# Fitting a minibinder to a DNA alkylation repair enzyme

Our target is a DNA alkylation repair enzyme from the Terrabacteria group, or possibly one domain of it.

Target sequence: MDTKILLKLLEDQADPAKVPAMEAYMKNKFSLLGVQKPILKKIEREFFKSFIKNPIDWTFVEECWQQPYREFQYIAMDYLDKKKKELRPEDFPKLKELA

Our binder has 65 residues and two helices.

Starting sequence: SSSSFKDILKEELEALLDKLPELVKKIKKAKKKKGGKKKKAKEREKIYQKLLSKAIKVLKKMIQQ

A model of the two together, with the target as the first chain:
């Protein structure tokens, strides 16, 4: 999964007018692109569709975690939630690192 | 208050993730025994899935803090 493609998808659906209120709700601790949850979930379904049967893409998760925009961390966690039955004990330190 | 709440969530997450490998070992051990141990392994697998789901939920909540 390519985070550069995901960024383009998110930017195309972002509402910059919503960003100040969204960031204030998060106590201005995080930057946001301005993609609200219903639209975010739609983008996720399309983006994951051809990859969901592949093994867990930890590179994608780690790249999402390095992004400045919080929507990336939400998407990475929704991805891991869908893949949680495939998590192995060897993967648990990676979950701890996301904390 | 927000740093205290985030610290509580982080402690809860770490406790959950530390329990999961031990439970996996118990599930694998129970599955290797033939006979009446399959029921116990299935019960523990349900507990494992509940704990894992909770750990993911706690992590999702932490990223909102």
């Amino acid at each position: 999964m390519d985070t550069k493609i995901l960024l383009k998808l998110l930017e195309d659906q972002a509402d910059p007018a919503k960003v100040p209120a969204m960031e204030a709700y998060m106590k201005n601790k995080f930057s946001l692109l301005g993609v609200q949850k219903p639209i975010l979930k739609k983008i996720e379904r399309e983006f994951f569709k051809s990859f969901i049967k592949n093994p867990i893409d930890w590179t994608f998760v780690e790249e999402c975690w390095q992004q400045p925009y919080r929507e990336f961390q939400y998407i990475a966690m929704d991805y891991l939630d869908k893949k949680k039955k495939e998590l192995r004990p060897e993967d648990f330190p990676k979950l701890k690192e996301l904390a | 208050s927000s740093s205290s709440f985030k610290d509580i969530l982080k402690e809860e997450l770490e406790a959950l993730l530390d329990k999961l490998p031990e439970l996996v070992k118990k599930i694998k051990k129970a599955k290797k025994k033939k006979g009446g141990k399959k029921k116990k392994a299935k019960e523990r697998e349900k507990i494992y899935q509940k704990l894992l789901s909770k750990a993911i939920k706690v992590l999702k909540k932490m990223i909102q803090q």

The site is largely helical. It offers nonpolar side chains, including W65, M77, L80, L87, F92 and L98, alongside charged ones such as D78, D81 and K96. The binder's first helix lies against target P89, F92, K96 and A99, while its second reaches from target L87 across M77 to W65.

None of these binders has been made or tested, so every structure and outcome here is computed. Each variant mutates the best binder so far, which we call the parent.

## 1. I56R

We begin in the second helix, where binder I56 rests against target M77, L80, D81 and L87. The I56R change is predicted to decrease affinity sharply. No reliable pose emerges. Arginine might seem a partner for D81, but the other neighbors are nonpolar and probably accommodate its charge poorly.

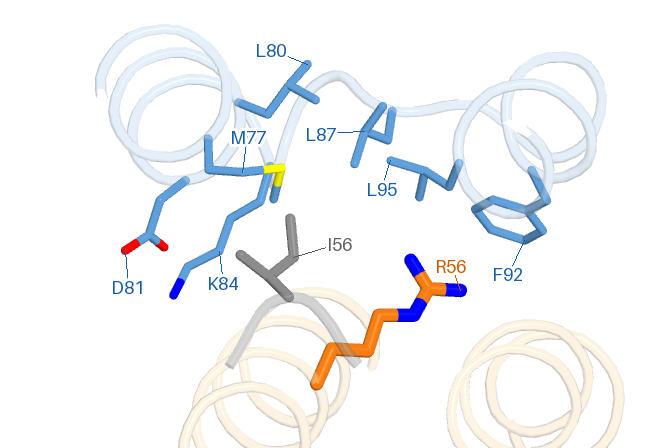
I56R laid onto the parent's pose near target M77, L80, D81 and L87, with the old side chain gray, the new one orange and target residues blue. The close-ups each come from a single predicted structure, whose polar contacts are dashed; some don't hold up in repeat predictions, and the text doesn't count them.

## 2. L17F and I56R

Now we pair I56R with a mutation of first-helix L17, which touches target K96. The pair is predicted to be very unfavorable for binding. Again the binder has no dependable placement. Since I56R does this alone, we learn little about the phenylalanine.

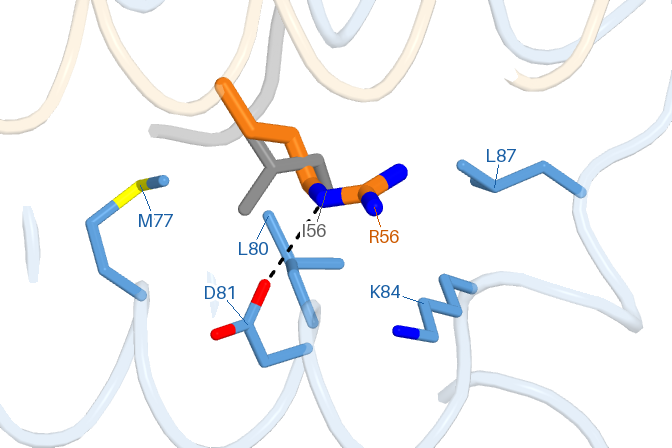
I56R beside target M77, L80, D81 and L87.

## 3. L20V and I63Y

Binder L20 touches target F92. Near the end of the second helix, I63 sits among target W65, R70, Q73, Y74 and M77. When L20V and I63Y are modeled, the complex is destabilized. Valine keeps the F92 contact. Tyrosine retains W65 and R70 and hydrogen-bonds to the target's L98 backbone, but loses Q73, Y74, M77 and a backbone bond to R70. The ring may fit poorly, though either mutation could be responsible.

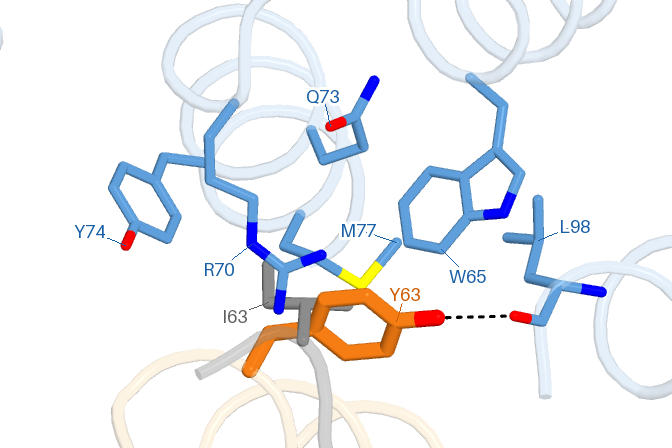
I63Y among target W65, R70, Y74, M77 and L98.

## 4. I63D

Here we change only I63, in that same cluster around target W65 and M77. For I63D, we get a large predicted loss of affinity. The binder finds no convincing pose. Despite the nearby positive charge of target R70, burying a short carboxylate among aromatic and methionine side chains is probably too costly.

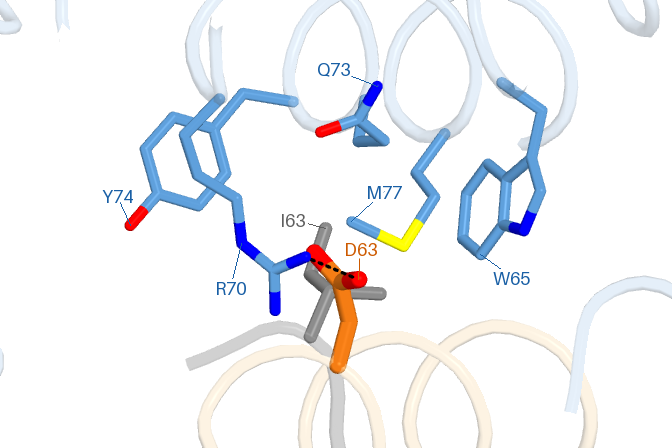
I63D with target W65, R70, Q73, Y74 and M77.

## 5. L59P and K60M

In the second helix, L59 contacts target M77, L98 and A99, while K60 touches M77 and forms salt bridges with D78 and D81. Together, L59P and K60M decrease the predicted affinity. There is no trustworthy pose to inspect. Proline lacks the backbone hydrogen a helix needs, making it a suspect, but this variant cannot separate the mutations.

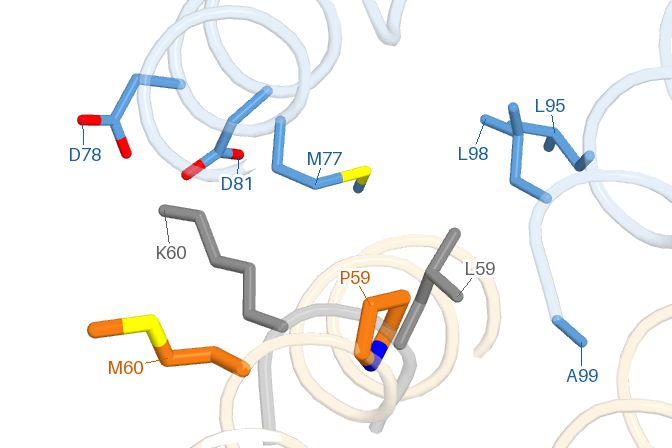
L59P and K60M laid onto the parent's pose near target M77, D78, D81 and L98.

## 6. I56L

We return to I56, against target M77, L80, D81 and L87, and substitute its isomer. I56L is predicted to be favorable for binding, and this variant becomes the parent. Leucine contacts target K84, L87 and L95, and binder L52 picks up target F92. Moving the branch away from the backbone likely improves the fit while keeping the position nonpolar.

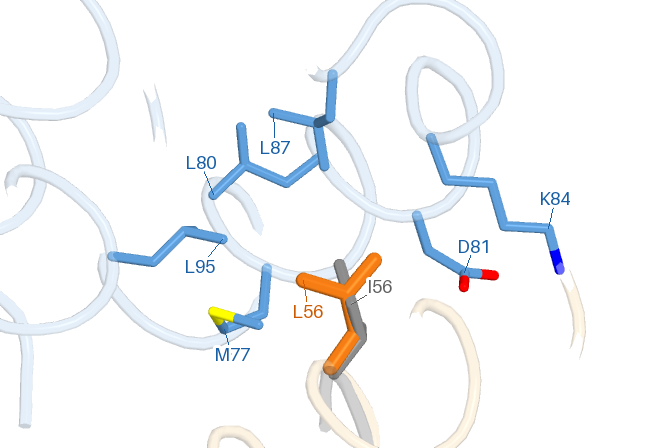
I56L among target L80, K84, L87 and L95.

## 7. Q64Y

Binder Q64, at the tip of the second helix, only grazes target F30 and Y74. With Q64Y, the modeled complex is destabilized. Tyrosine lies against target Y74 and D78, hydrogen-bonding to the latter. However, the first helix loses its S2 bond to target K29, L17 contact with target L95 and D18 salt bridge to target K96. A local gain may be pulling the binder out of position.

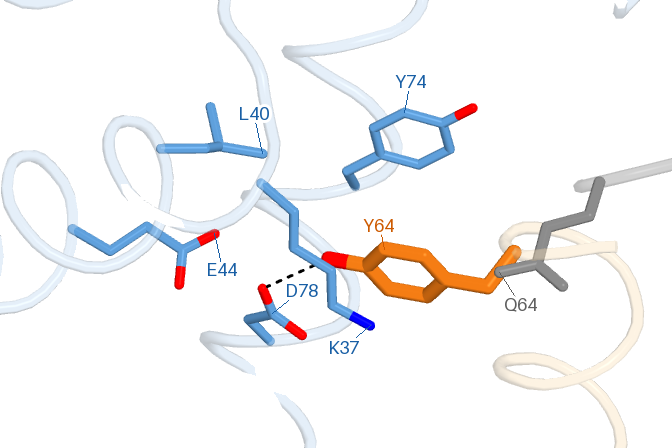
Q64Y near target Y74 and D78.

## 8. E14R

In the first helix, E14 rests against target K96, and we reverse its charge. E14R gives roughly equal predicted affinity, so we keep the parent. Arginine puts a positive charge near that lysine, apparently at little cost, perhaps because both side chains are flexible.

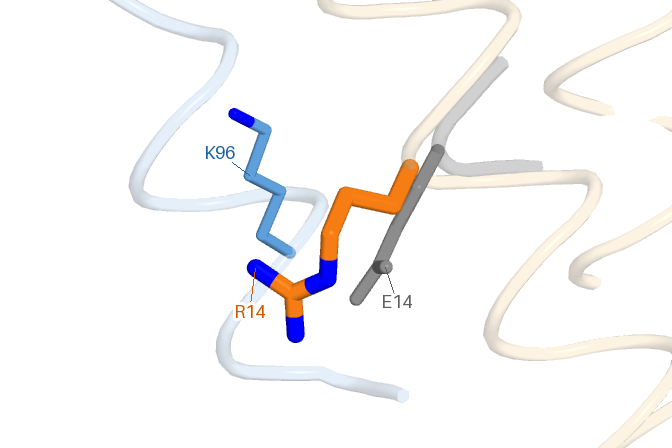
E14R beside target K96.

## 9. E14Q

Next we give that same neighbor of target K96 a neutral amide. The E14Q change greatly decreases predicted affinity. Glutamine barely reaches K96. Binder L17 and L56 lose target L95, and L56 also loses L87, although other contacts appear. With charge reversal tolerated, lost charge is a poor explanation, and the contacts leave the size of this drop unexplained.

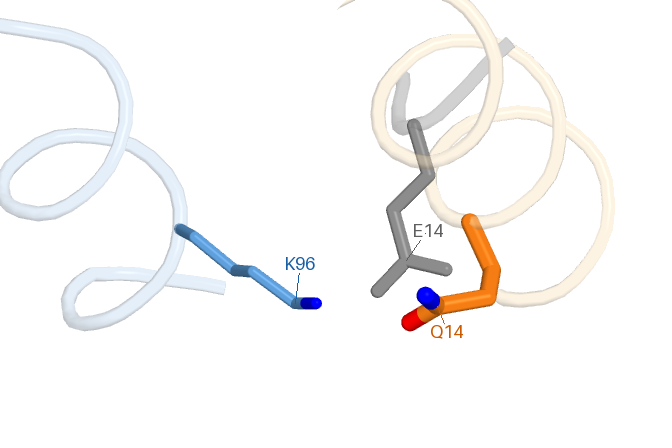
E14Q beside target K96.

## 10. E14N and V24D

We mutate E14, still against target K96, along with V24, which lies farther along the helix on target P89. The combination is favorable for predicted binding, and both mutations carry forward. Asparagine keeps the K96 contact. Aspartate retains P89 and forms a salt bridge with target R88, which binder E45 and Y48 now also engage, while binder P21 and Y48 leave target F92. Charge pairing plausibly helps, but neither mutation is tested alone.

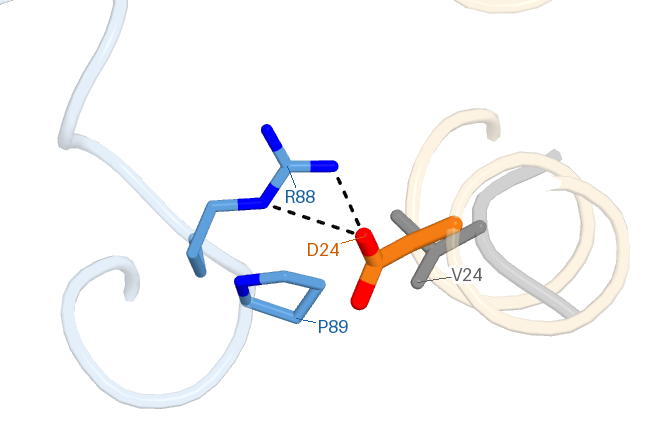
V24D with target R88 and P89.

## 11. L13Q and L56A

First-helix L13 brushes target L95 and A99, while L56 now contacts target K84 and L87. When L13Q and L56A are modeled, the complex is strongly destabilized, with no reliable pose. Alanine probably leaves a gap at the interface, though making position 13 polar could also contribute.

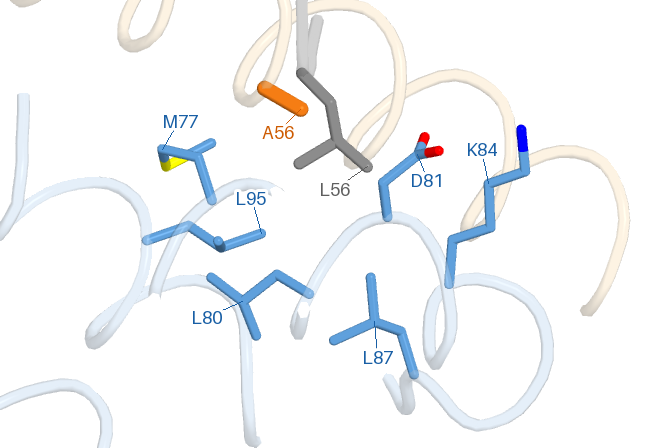
L56A near target L80, K84, L87 and L95.

## 12. S2Q and K28R

At opposite ends of the first helix, S2 hydrogen-bonds to target K29 and K28 has no lasting target contact. With S2Q and K28R, predicted affinity is about level, and the parent stays. Glutamine loses the bond, and arginine brings like charge near target R88. Binder E45 and Y48 lose R88, and Y48 loses its bond to the target's L87 backbone. The contacts do not explain why this costs so little.

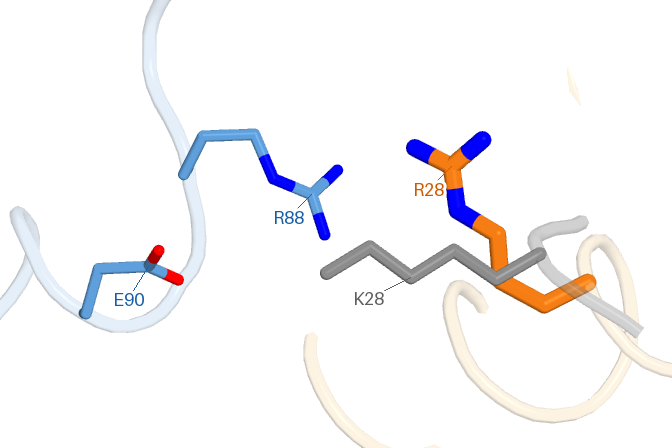
K28R near target R88 and E90.

## 13. E45Q and I63W

Second-helix E45 pairs with target R88, and I63 nestles against target W65, Q73, Y74 and M77. The E45Q and I63W changes decrease predicted affinity. Glutamine lets go of R88. Tryptophan touches target W65 and R70 and bonds to the L98 backbone, but gives up Q73, Y74 and M77, much as tyrosine does. Large rings may sit badly here, although neither is tested alone.

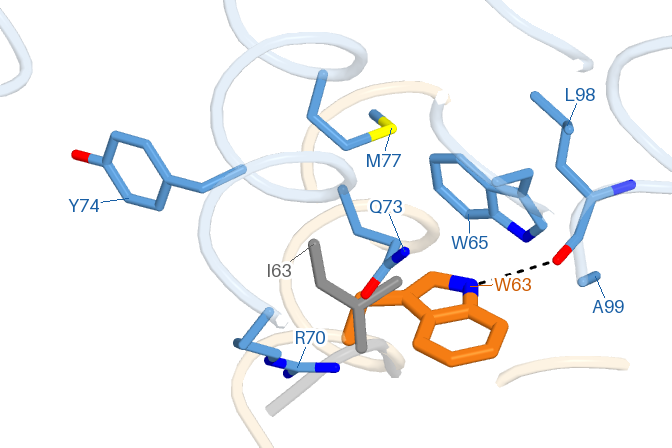
I63W among target W65, R70, Y74, M77 and L98.

## 14. K10D

Binder K10, in the first helix, only skims target A99. K10D is predicted to be unfavorable for binding. Aspartate makes no persistent contact, while binder E45 and Y48 lose target R88 and L56 loses target L87. The effect may be indirect, since aspartate supports a helix less well than lysine.

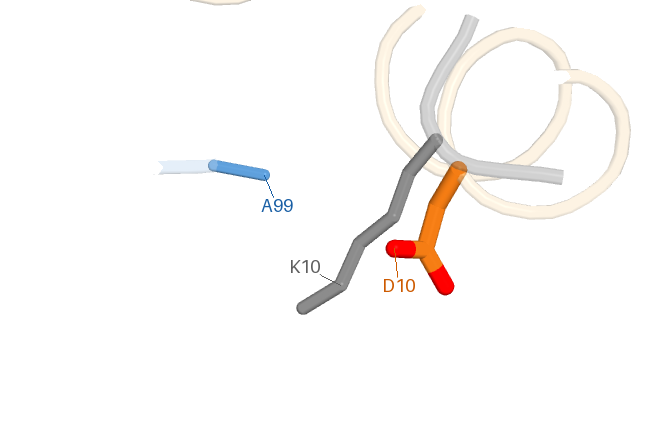
K10D near target A99.

## 15. L52V

In the second helix, L52 touches target K84, L87 and F92. When L52V is modeled, the complex is stabilized, and we have a new parent. Valine keeps only L87, and binder N14 loses target K96, but L56 gains target L80. The smaller side chain may let the neighboring helical turn settle closer.

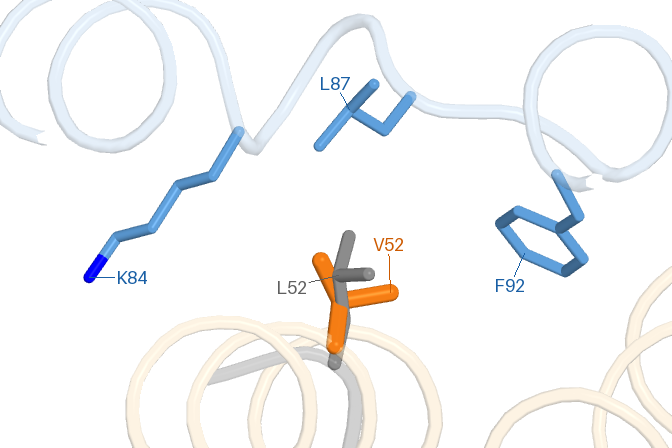
L52V with target K84, L87 and F92.

## 16. L20P

Binder L20 rests on target F92 from the middle of the first helix. L20P brings a steep predicted loss of affinity. Proline still touches F92, and binder Y48 and V52 now do too, so contacts alone do not explain it. A proline directly before binder P21 probably distorts the helix.

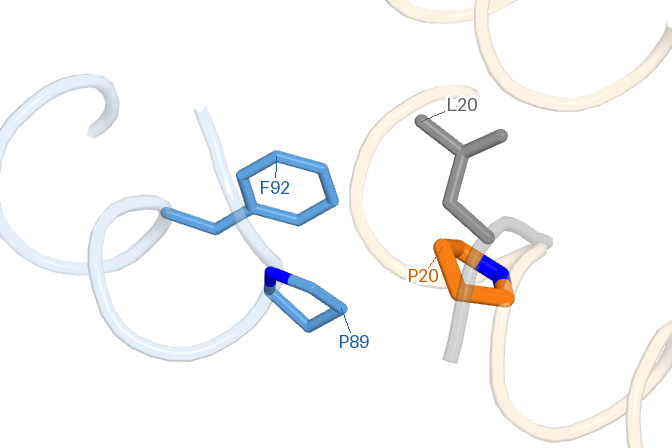
L20P near target P89 and F92.

## 17. K54M

Second-helix K54 has no regular contact with the target. The K54M change leaves predicted affinity essentially unaltered, and we keep the parent. Methionine makes no steady contact either, suggesting that this position lies outside the interface.

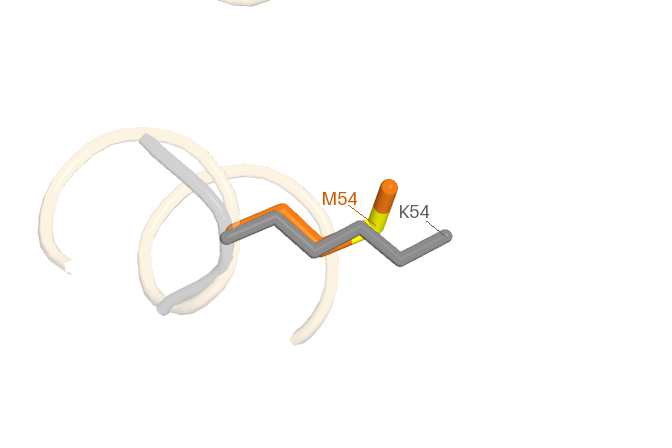
K54M, with no target residue close enough to be drawn.

## 18. Y48R and L59K

Binder Y48 lies against target R88 and hydrogen-bonds to the L87 backbone, while L59 contacts target M77, L98 and A99. Y48R with L59K is highly unfavorable for predicted binding. Arginine keeps the backbone bond, but target R88 loses its contacts with binder positions 24, 45 and 48. Lysine touches target W65, M77 and L98 and bonds to the L95 and L98 backbones. Repulsion from R88, a partly buried lysine, or both could outweigh those new bonds.

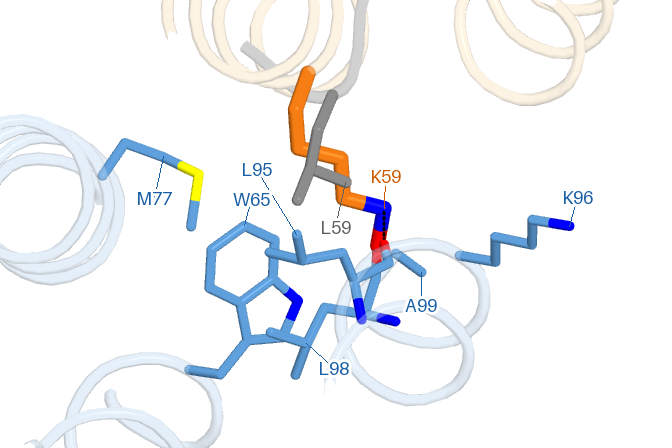
L59K among target W65, M77, L95 and L98.

## 19. K60M

Now we take K60M alone, replacing the lysine that touches target M77 and pairs with D78 and D81. The modeled complex is largely unaffected, and the parent stands. Methionine contacts target Y74 and M77, and binder L59 gains target W65. Nonpolar contact may compensate for the salt bridges, which also points toward proline as the trouble in variant 5.

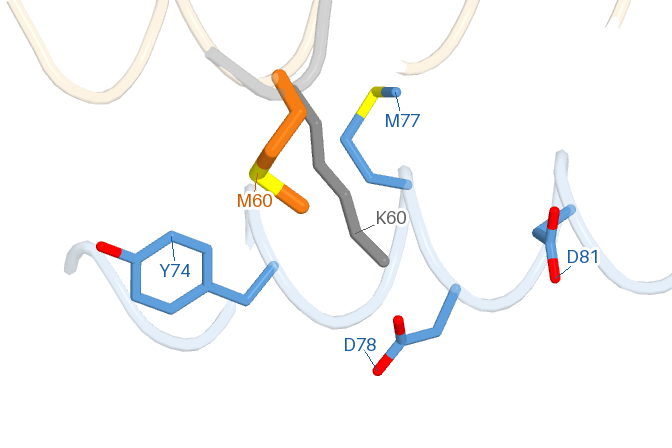
K60M with target Y74, M77, D78 and D81.

## What this target wants

Our best design is variant 15, carrying E14N, V24D, L52V and I56L. It has a confidently modeled interface and is predicted to bind far better than the starting binder.

Final sequence: SSSSFKDILKEELNALLDKLPELDKKIKKAKKKKGGKKKKAKEREKIYQKLVSKALKVLKKMIQQ

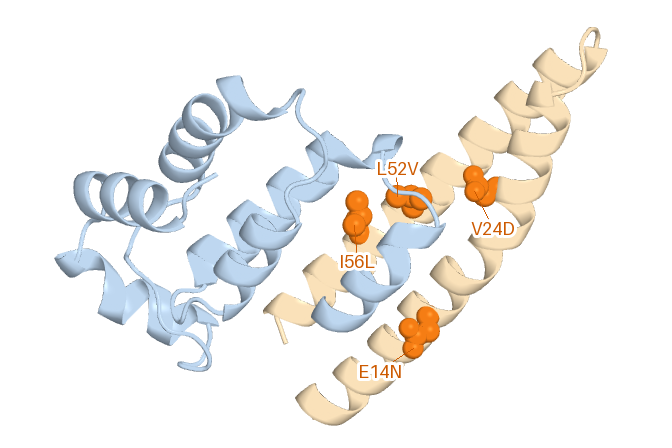
The final complex, with the target pale blue, the binder pale orange and the side chains at E14N, V24D, L52V and I56L as orange spheres.

The predictions favor a well-fitted aliphatic stripe along the binder's second helix: valine at 52 against target L87, leucine at 56 against M77, L80 and L87, leucine at 59 against M77, L98 and A99, and isoleucine at 63 against W65, Q73 and Y74. On the first helix, L17 and L20 cover target F92.

Around this core, the favored design pairs binder D24 and E45 with target R88, with Y48 alongside, and binder D18 with target K96. Position 60 accepts lysine or methionine, as does 54, off the interface.

The predictions argue against charge at binder positions 56 and 63, proline at 20, aspartate at 10, glutamine at 14 and tyrosine at 64. Less certainly, because other mutations accompany them, they disfavor large rings at 63, alanine at 56, arginine at 48, and lysine or proline at 59. Throughout, the fit of the whole binder appears to matter more than any added hydrogen bond.